Nanobody edits against 6-carboxy-5,6,7,8-tetrahydropterin synthase

Bacterial target: MPKWIVSKSIEIDASHIVEGYNGPCARLHGHRWRIEASIIVEKLNEIGIGIDFSEIKQKLENLNLDHQHLNDIISPATAESLAKYIFDTLKQQGLNVLKVTVWETPNNKIEYSDD

Starting nanobody, numbered sequentially along the chain: QVQLQESGGGLVQAGGSLRLSCAASGNVKNIIVIGWYRQAPGKERELVASITNNGGAYYADSVKGRFTISRDNAKNTVYLQMNSLKPEDTAVYYCAALVFNLGLPGSSRPDGYDYWGQGTQVTVSS

In silico complex, binder last:
């Protein structure tokens, strides 16, 4: 069955502490995170669009994660938890989420999916 | 376990307002989303609005600008302020809670919420 996967990312600035880790992550620090939702689309509209990139962007921004201390939102405050938090929340809002990808730094990413 | 209790429903004239409350009790610390759904007779249940534990709000298009969702963390209570009510808003309104669990797949919840309240009737007369 053919399908399209539409992905859109935003960047957020957020701080966190990873409790129990030995090293710099055991202290408060911040990152410019990139968070991306990948949405499965099986039908296109009359002009050939499955889901507007701006709709995905708006839903990510409405999670209110920018300028936050992640430990106040999720526990443990890891990239893995952040990815799952976003995935579960967007799925509850009715999006057919394939996966969520979180970059803690430009070179380090976590992908979450529950397929 | 989490228990959810809705209140604030009733009968109101078109153009009027109601405020629904969803009080959560039990193991509330891991609730990450509370949402309001409604179901009119003969129709499928639909998501109306939701709010994350961090205040991020979502609204269905049919209620944007008329309904406001808010959260009082000290009371573990979520409110749905419904203004400019229309007869088509008549339904049973349910609150639901999503609990964050890193070790469990999200697909174990087909409708996406772990706990549901029993519902409160809202009737808008013309």
């Amino acid at each position: 069955m053919p399908k399209w996967i539409v992905s859109k990312s935003i960047e957020i600035d957020a701080s966190h502490i990873v409790e129990g880790y030995n090293g710099p992550c055991a202290r408060l620090h911040g990152h410019r995170w990139r968070i991306e939702a990948s949405i499965i689309v099986e039908k296109l509209n009359e002009i050939g669009i499955g889901i507007d990139f701006s709709e995905i962007k708006q839903k990510l921004e409405n999670l209110n994660l920018d300028h936050q201390h992640l430990n106040d939102i999720i526990s443990p405050a890891t990239a893995e938890s952040l990815a799952k938090y976003i995935f579960d929340t967007l799925k509850q809002q009715g999006l057919n989420v394939l996966k969520v990808t979180v970059w803690e730094t430009p070179n380090n990413k976590i992908e979450y999916s529950d397929d | 376990q989490v228990q959810l209790q809705e209140s604030g429903g009733g009968l109101v004239q078109a153009g009027g307002s109601l405020r629904l409350s969803c009080a959560a009790s039990g193991n509330v610390k891991n609730i990450i989303v509370i949402g309001w759904y409604r179901q009119a007779p003969g129709k499928e249940r639909e998501l109306v609005a939701s709010i994350t534990n961090n205040g991020g709000a979502y609204y269905a298009d049919s209620v944007k600008g008329r309904f406001t969702i808010s959260r009082d963390n000290a009371k573990n209570t979520v409110y749905l302020q419904m203004n400019s009510l229309k007869p088509e808003d008549t339904a049973v309104y349910y609150c639901a809670a999503l609990v964050f669990n890193l070790g469990l797949p999200g697909s174990s919840r087909p409708d996406g919420y772990d706990y549901w309240g029993q519902g409160t009737q809202v009737t808008v007369s013309s």

All structures and binding effects described here are computed, not measured.

Problem 1. What follows from editing the binder's I to N at position 32 (CDR1) and S to Y at position 107 (CDR3)? I32 rests against target Y85; S107 has no steady contact. Solution. Predicted affinity decreases sharply, and no reliable pose emerges. Polar asparagine may suit the aromatic ring poorly, though either edit could be responsible.

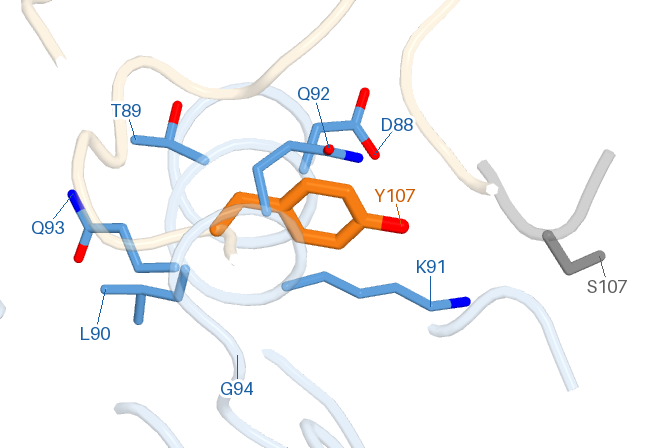
S to Y at position 107, overlaid on the earlier pose near target K91 and Q92, with the old side chain gray, the new orange and target residues blue. In every panel, a dashed line is a polar contact in that particular model; the text follows the consensus of the predictions, so the two can differ.

Problem 2. How do I to L at position 32 and Y to H at position 58 (CDR2) fare? The original residues lie against target Y85 and Q93, respectively. Solution. The pair is far inferior by the score, with no dependable pose. Leucine remains hydrophobic but branches differently, and histidine offers a smaller ring, so either could loosen the fit.

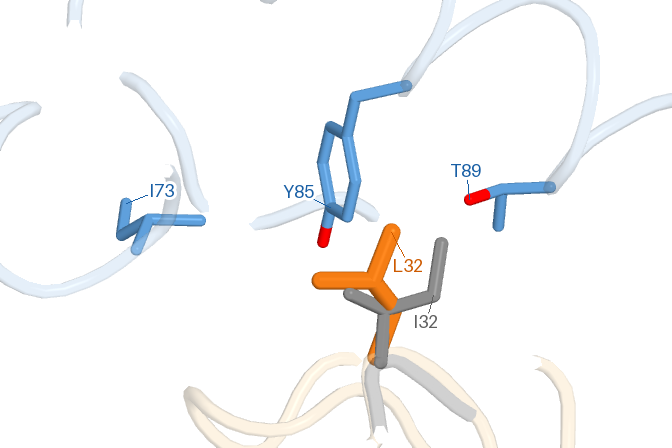
I to L at position 32, with target I73, Y85 and T89.

Problem 3. What about N to D at position 54 (CDR2) and G to D at position 112 (CDR3)? N54 hydrogen-bonds to the target's N64 backbone and touches I73; G112 has no lasting contact. Solution. These edits are expected to reduce affinity greatly, and the binder's placement becomes uncertain. Aspartate lacks asparagine's side-chain hydrogen-bond donor, while replacing glycine may strain CDR3.

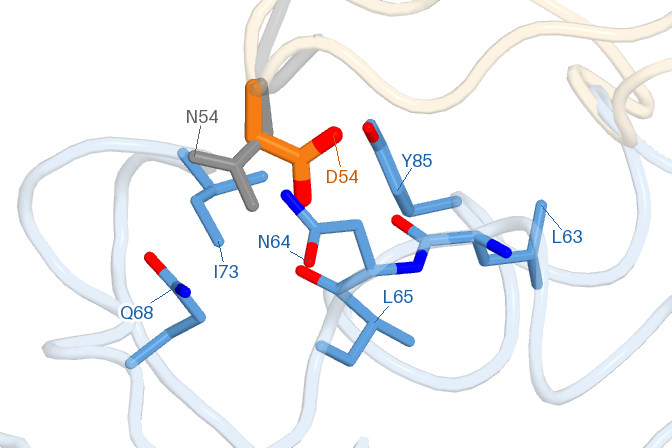
N to D at position 54, overlaid on the earlier pose near target N64 and I73.

Problem 4. In CDR3, what comes of F to Q at position 100 and L to E at position 104? F100 nestles against target S81, K84 and Y85, and the L104 backbone hydrogen-bonds to K84. Solution. The candidate is computed to be unfavorable. Q100 instead touches target I74 and bonds to the S75 backbone, while E104 holds no steady contact. The new polar bond apparently cannot replace the ring's packing and the lost K84 bond.

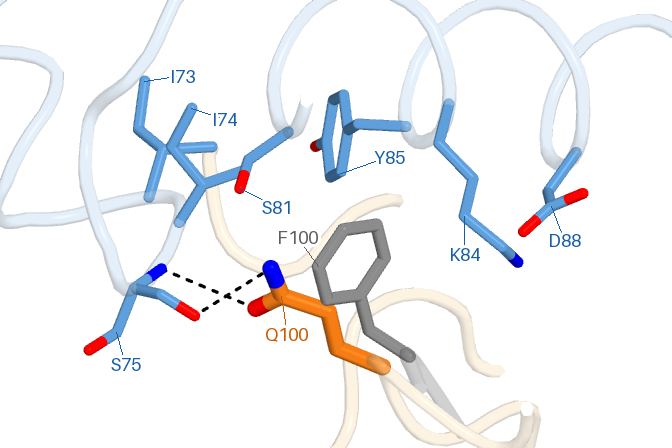
F to Q at position 100, with target I74, S75, K84 and Y85.

Problem 5. What is the effect of Y to D at position 58 and L to I at position 104? Y58 touches target Q93, and L104 bonds to target K84 through its backbone. Solution. Predicted affinity is essentially unchanged, so the starting design remains the current lead. Both contacts survive, and D58 adds a salt bridge to target K59, but binder N101 loses its backbone bond to K84. Gain and loss may cancel.

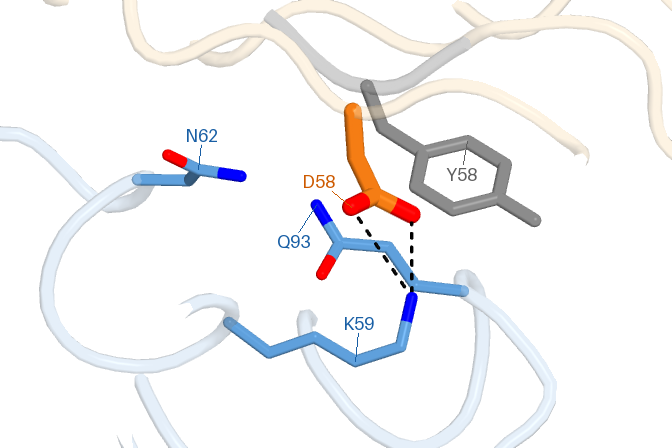
Y to D at position 58, with target K59, N62 and Q93.

Problem 6. How does the binder take A to V at position 57 (CDR2) and F to T at position 100? A57 grazes target N62; F100 sits against target S81, K84 and Y85. Solution. A large decrease in affinity is predicted. V57 still only grazes N62, and T100 has no steady partner. Binder N101 and L104 lose their K84 bonds, and L102 leaves target P76, suggesting that the phenyl ring braces this whole stretch of CDR3.

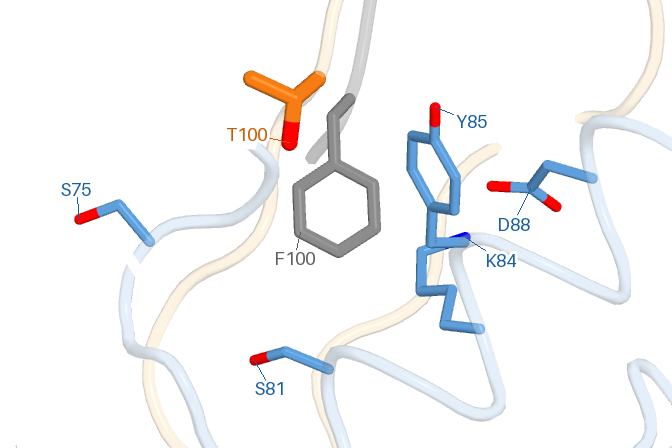
F to T at position 100, with target S81, K84 and Y85.

Problem 7. What results from T to W at position 52 (CDR2) and R to T at position 109 (CDR3)? T52 brushes target L63, Y85 and T89, while R109 has no steady contact. Solution. The combination is computed to be highly unfavorable and yields no trustworthy pose. Tryptophan may be too bulky here, although the arginine's loss could also matter.

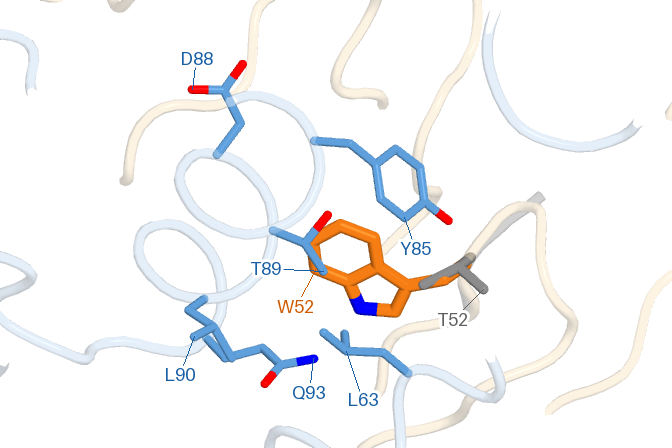
T to W at position 52, overlaid on the earlier pose near target L63, Y85 and T89.

Problem 8. What happens with N to S at position 53 (CDR2) and L to F at position 102 (CDR3)? N53 hydrogen-bonds to target Y85 and the I73 backbone; L102 lies against target P76, S81 and K84. Solution. Predicted affinity decreases steeply, leaving the pose unresolved. Serine may be too short to bridge both partners, and phenylalanine may crowd the leucine's site.

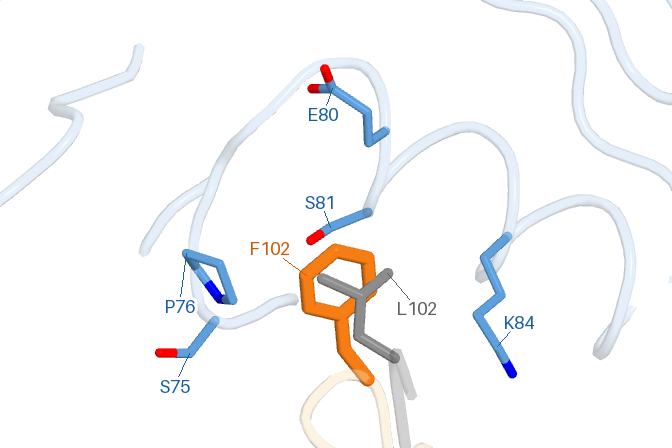
L to F at position 102, with target P76, S81 and K84.

Problem 9. How do N to K at position 53 and N to G at position 54 compare? These asparagines bond to target Y85 and the backbones of I73 and N64. Solution. By the score, the candidate is far inferior. K53 merely rests against I73, and G54 bonds to N64 through its own backbone. Losing the amide side chains probably dismantles a closely fitted polar network.

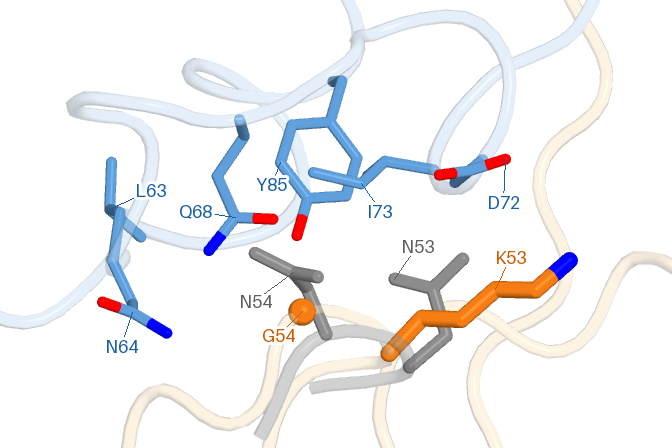
N to K at position 53 and N to G at position 54, with target N64, I73 and Y85.

Problem 10. What if I to L at position 32 accompanies G to R at position 106 (CDR3)? I32 meets target Y85; G106 skims target K84, D88 and D114. Solution. This is expected to reduce affinity greatly, and no credible pose is found. Despite the nearby aspartates, arginine may lack room. Leucine, shared with candidate 2, is also suspect but never tested alone.

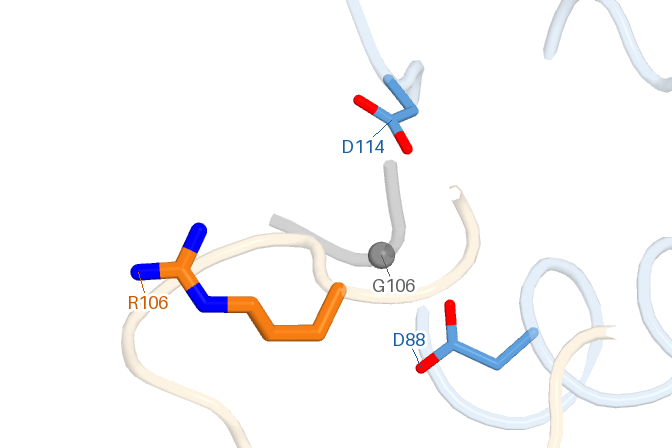
G to R at position 106, with target D88 and D114.

Problem 11. Within CDR3, what do L to S at position 98 and R to G at position 109 do? L98 leans on target D88; R109 has no steady partner. Solution. Predicted affinity decreases markedly, without a settled pose. Serine may leave a gap, and glycine may slacken the loop.

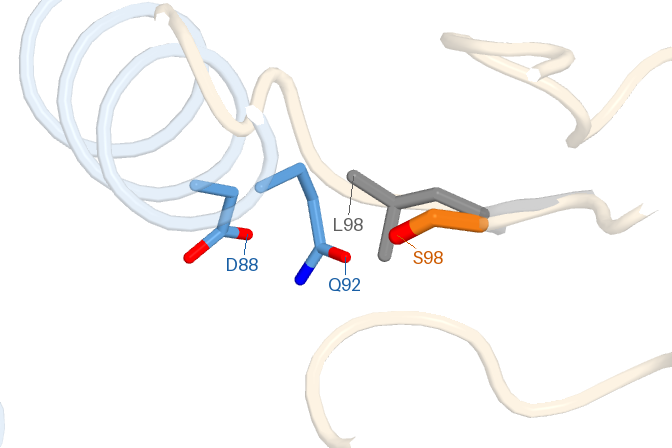
L to S at position 98, overlaid on the earlier pose near target D88 and Q92.

Problem 12. What follows from F to V at position 100 and L to W at position 104? F100 covers target S81, K84 and Y85, and the L104 backbone bonds to K84. Solution. The edits are computed to be strongly unfavorable, and the pose is uncertain. Valine probably covers too little of the helix, consistent with the other nonaromatic replacements, though tryptophan's bulk may contribute.

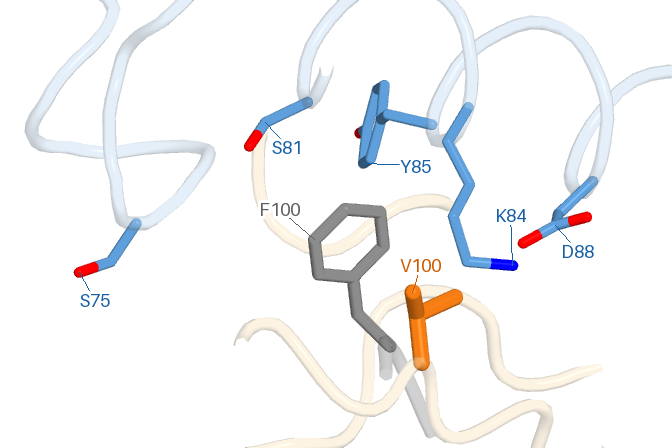
F to V at position 100, with target S81, K84 and Y85.

Problem 13. How do L to Q at position 98 and D to N at position 111 (CDR3) perform? L98 touches target D88; D111 has no lasting contact. Solution. They are far inferior by the score. Q98 and the N111 backbone both bond to target Q92, but binder V33 leaves target T89 and N101 loses its K84 bond. The added bonds seem to come at the expense of the existing fit.

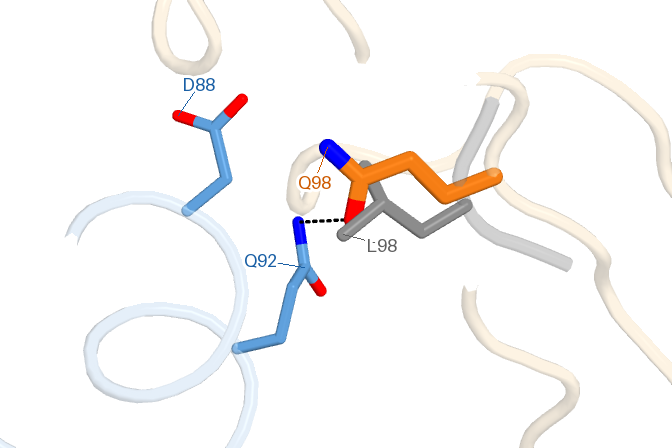
L to Q at position 98, with target D88 and Q92.

Problem 14. What comes of A to T at position 57 and N to D at position 101 (CDR3)? A57 grazes target N62, and the N101 backbone bonds to target K84. Solution. Predicted affinity increases, and this candidate becomes the current lead. T57 forms a backbone-to-backbone hydrogen bond with N62, D101 keeps the K84 bond, and binder N54 gains bonds to target Y85 and the L63 backbone. CDR2 appears better seated, though neither edit can be credited alone.

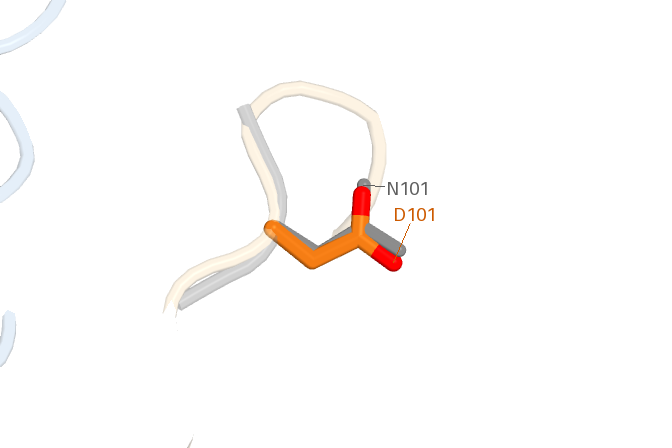
N to D at position 101, with no target residue close enough to draw.

Problem 15. What about I to F at position 32 and P to R at position 105 (CDR3)? In the current lead, these residues rest on target Y85 and D114, respectively. Solution. The pair is expected to reduce affinity severely, and no reliable pose remains. Phenylalanine may not fit the isoleucine's space, and removing proline may unsettle the loop.

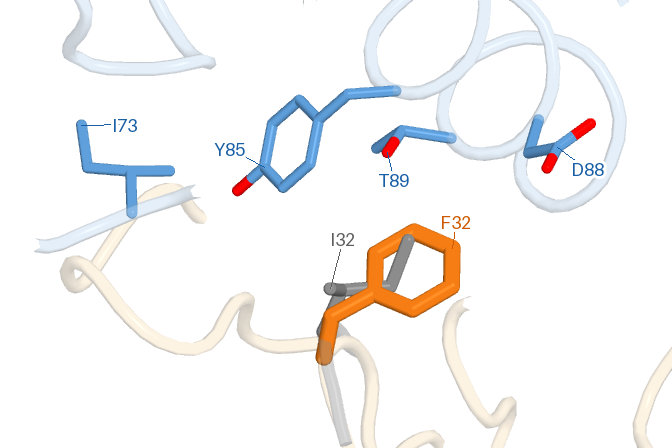
I to F at position 32, with target I73, Y85 and T89.

Problem 16. What is the effect of T to Y at position 57 and Y to R at position 113 (CDR3)? T57 pairs backbones with target N62; Y113 touches target Q92. Solution. The edits are expected to enhance affinity, and both carry forward into the current lead. Y57 keeps the backbone bond, while R113 has no steady contact. Binder R109 no longer sits close to target K84, which may relieve repulsion between positive charges; the edited residues' own contacts do not explain the gain.

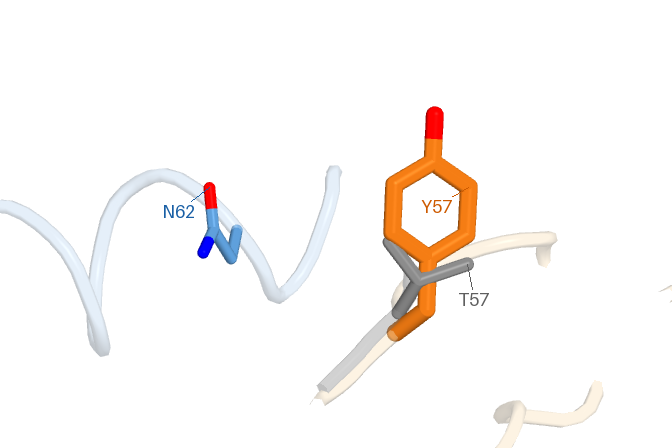
T to Y at position 57, with target N62.

Problem 17. How do L to G at position 98 and P to Q at position 105 fare? L98 now lies against target D88 and Q92, and P105 skims target K84, Y112 and D114. Solution. Predicted affinity decreases greatly. Neither new residue keeps a steady contact, binder V33 leaves target T89, and binder S50 loses its bond to Q92. As with the other replacements at position 98, missing hydrophobic bulk is a plausible cause.

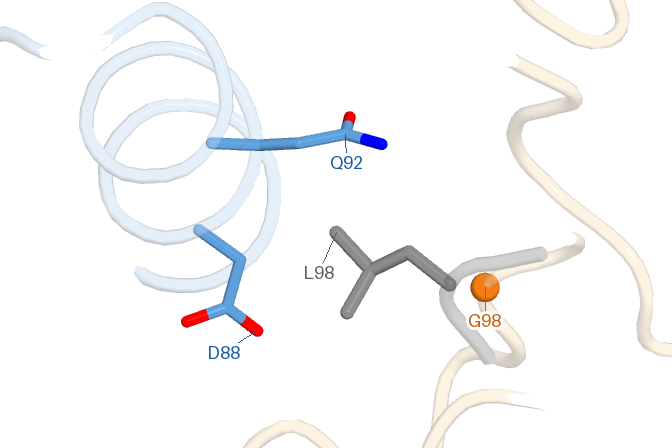
L to G at position 98, with target D88 and Q92.

Candidate 16 is the best overall, superior to the start by the score and with a confidently predicted interface. It carries A to Y at position 57, N to D at position 101 and Y to R at position 113.

Final sequence: QVQLQESGGGLVQAGGSLRLSCAASGNVKNIIVIGWYRQAPGKERELVASITNNGGYYYADSVKGRFTISRDNAKNTVYLQMNSLKPEDTAVYYCAALVFDLGLPGSSRPDGRDYWGQGTQVTVSS

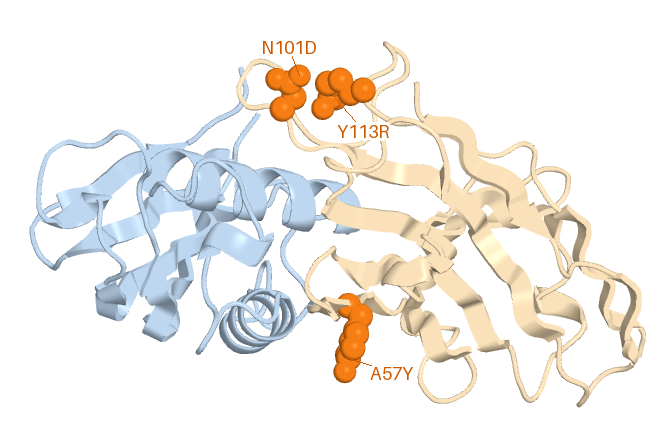
The final complex, with the target pale blue, the binder pale orange and side chains differing from the start as orange spheres.

For this target, the predictions favor hydrophobic binder side chains along the helix spanning S81 to Q93: aromatic F100 against S81, K84 and Y85, I32 against Y85, V33 against T89, L98 against D88 and Q92, and L102 beside P76. They also favor the binder's N53 and N54 amides, which bond to target Y85 and the backbones of L63, N64 and I73. Binder Y37 and S50 add bonds to target Q92.

Binder positions 57 and 104 bond through their backbones to target N62 and K84 and allow some variation: threonine or tyrosine at 57, leucine or isoleucine at 104. Position 58 tolerates aspartate near target K59. Since edits came in pairs, individual preferences remain inferences, but the predictions discourage shrinking F100 or L98, reshaping I32, replacing either CDR2 amide, adding bulk at 52 or 106, and, more tentatively, placing positive charge near target K84.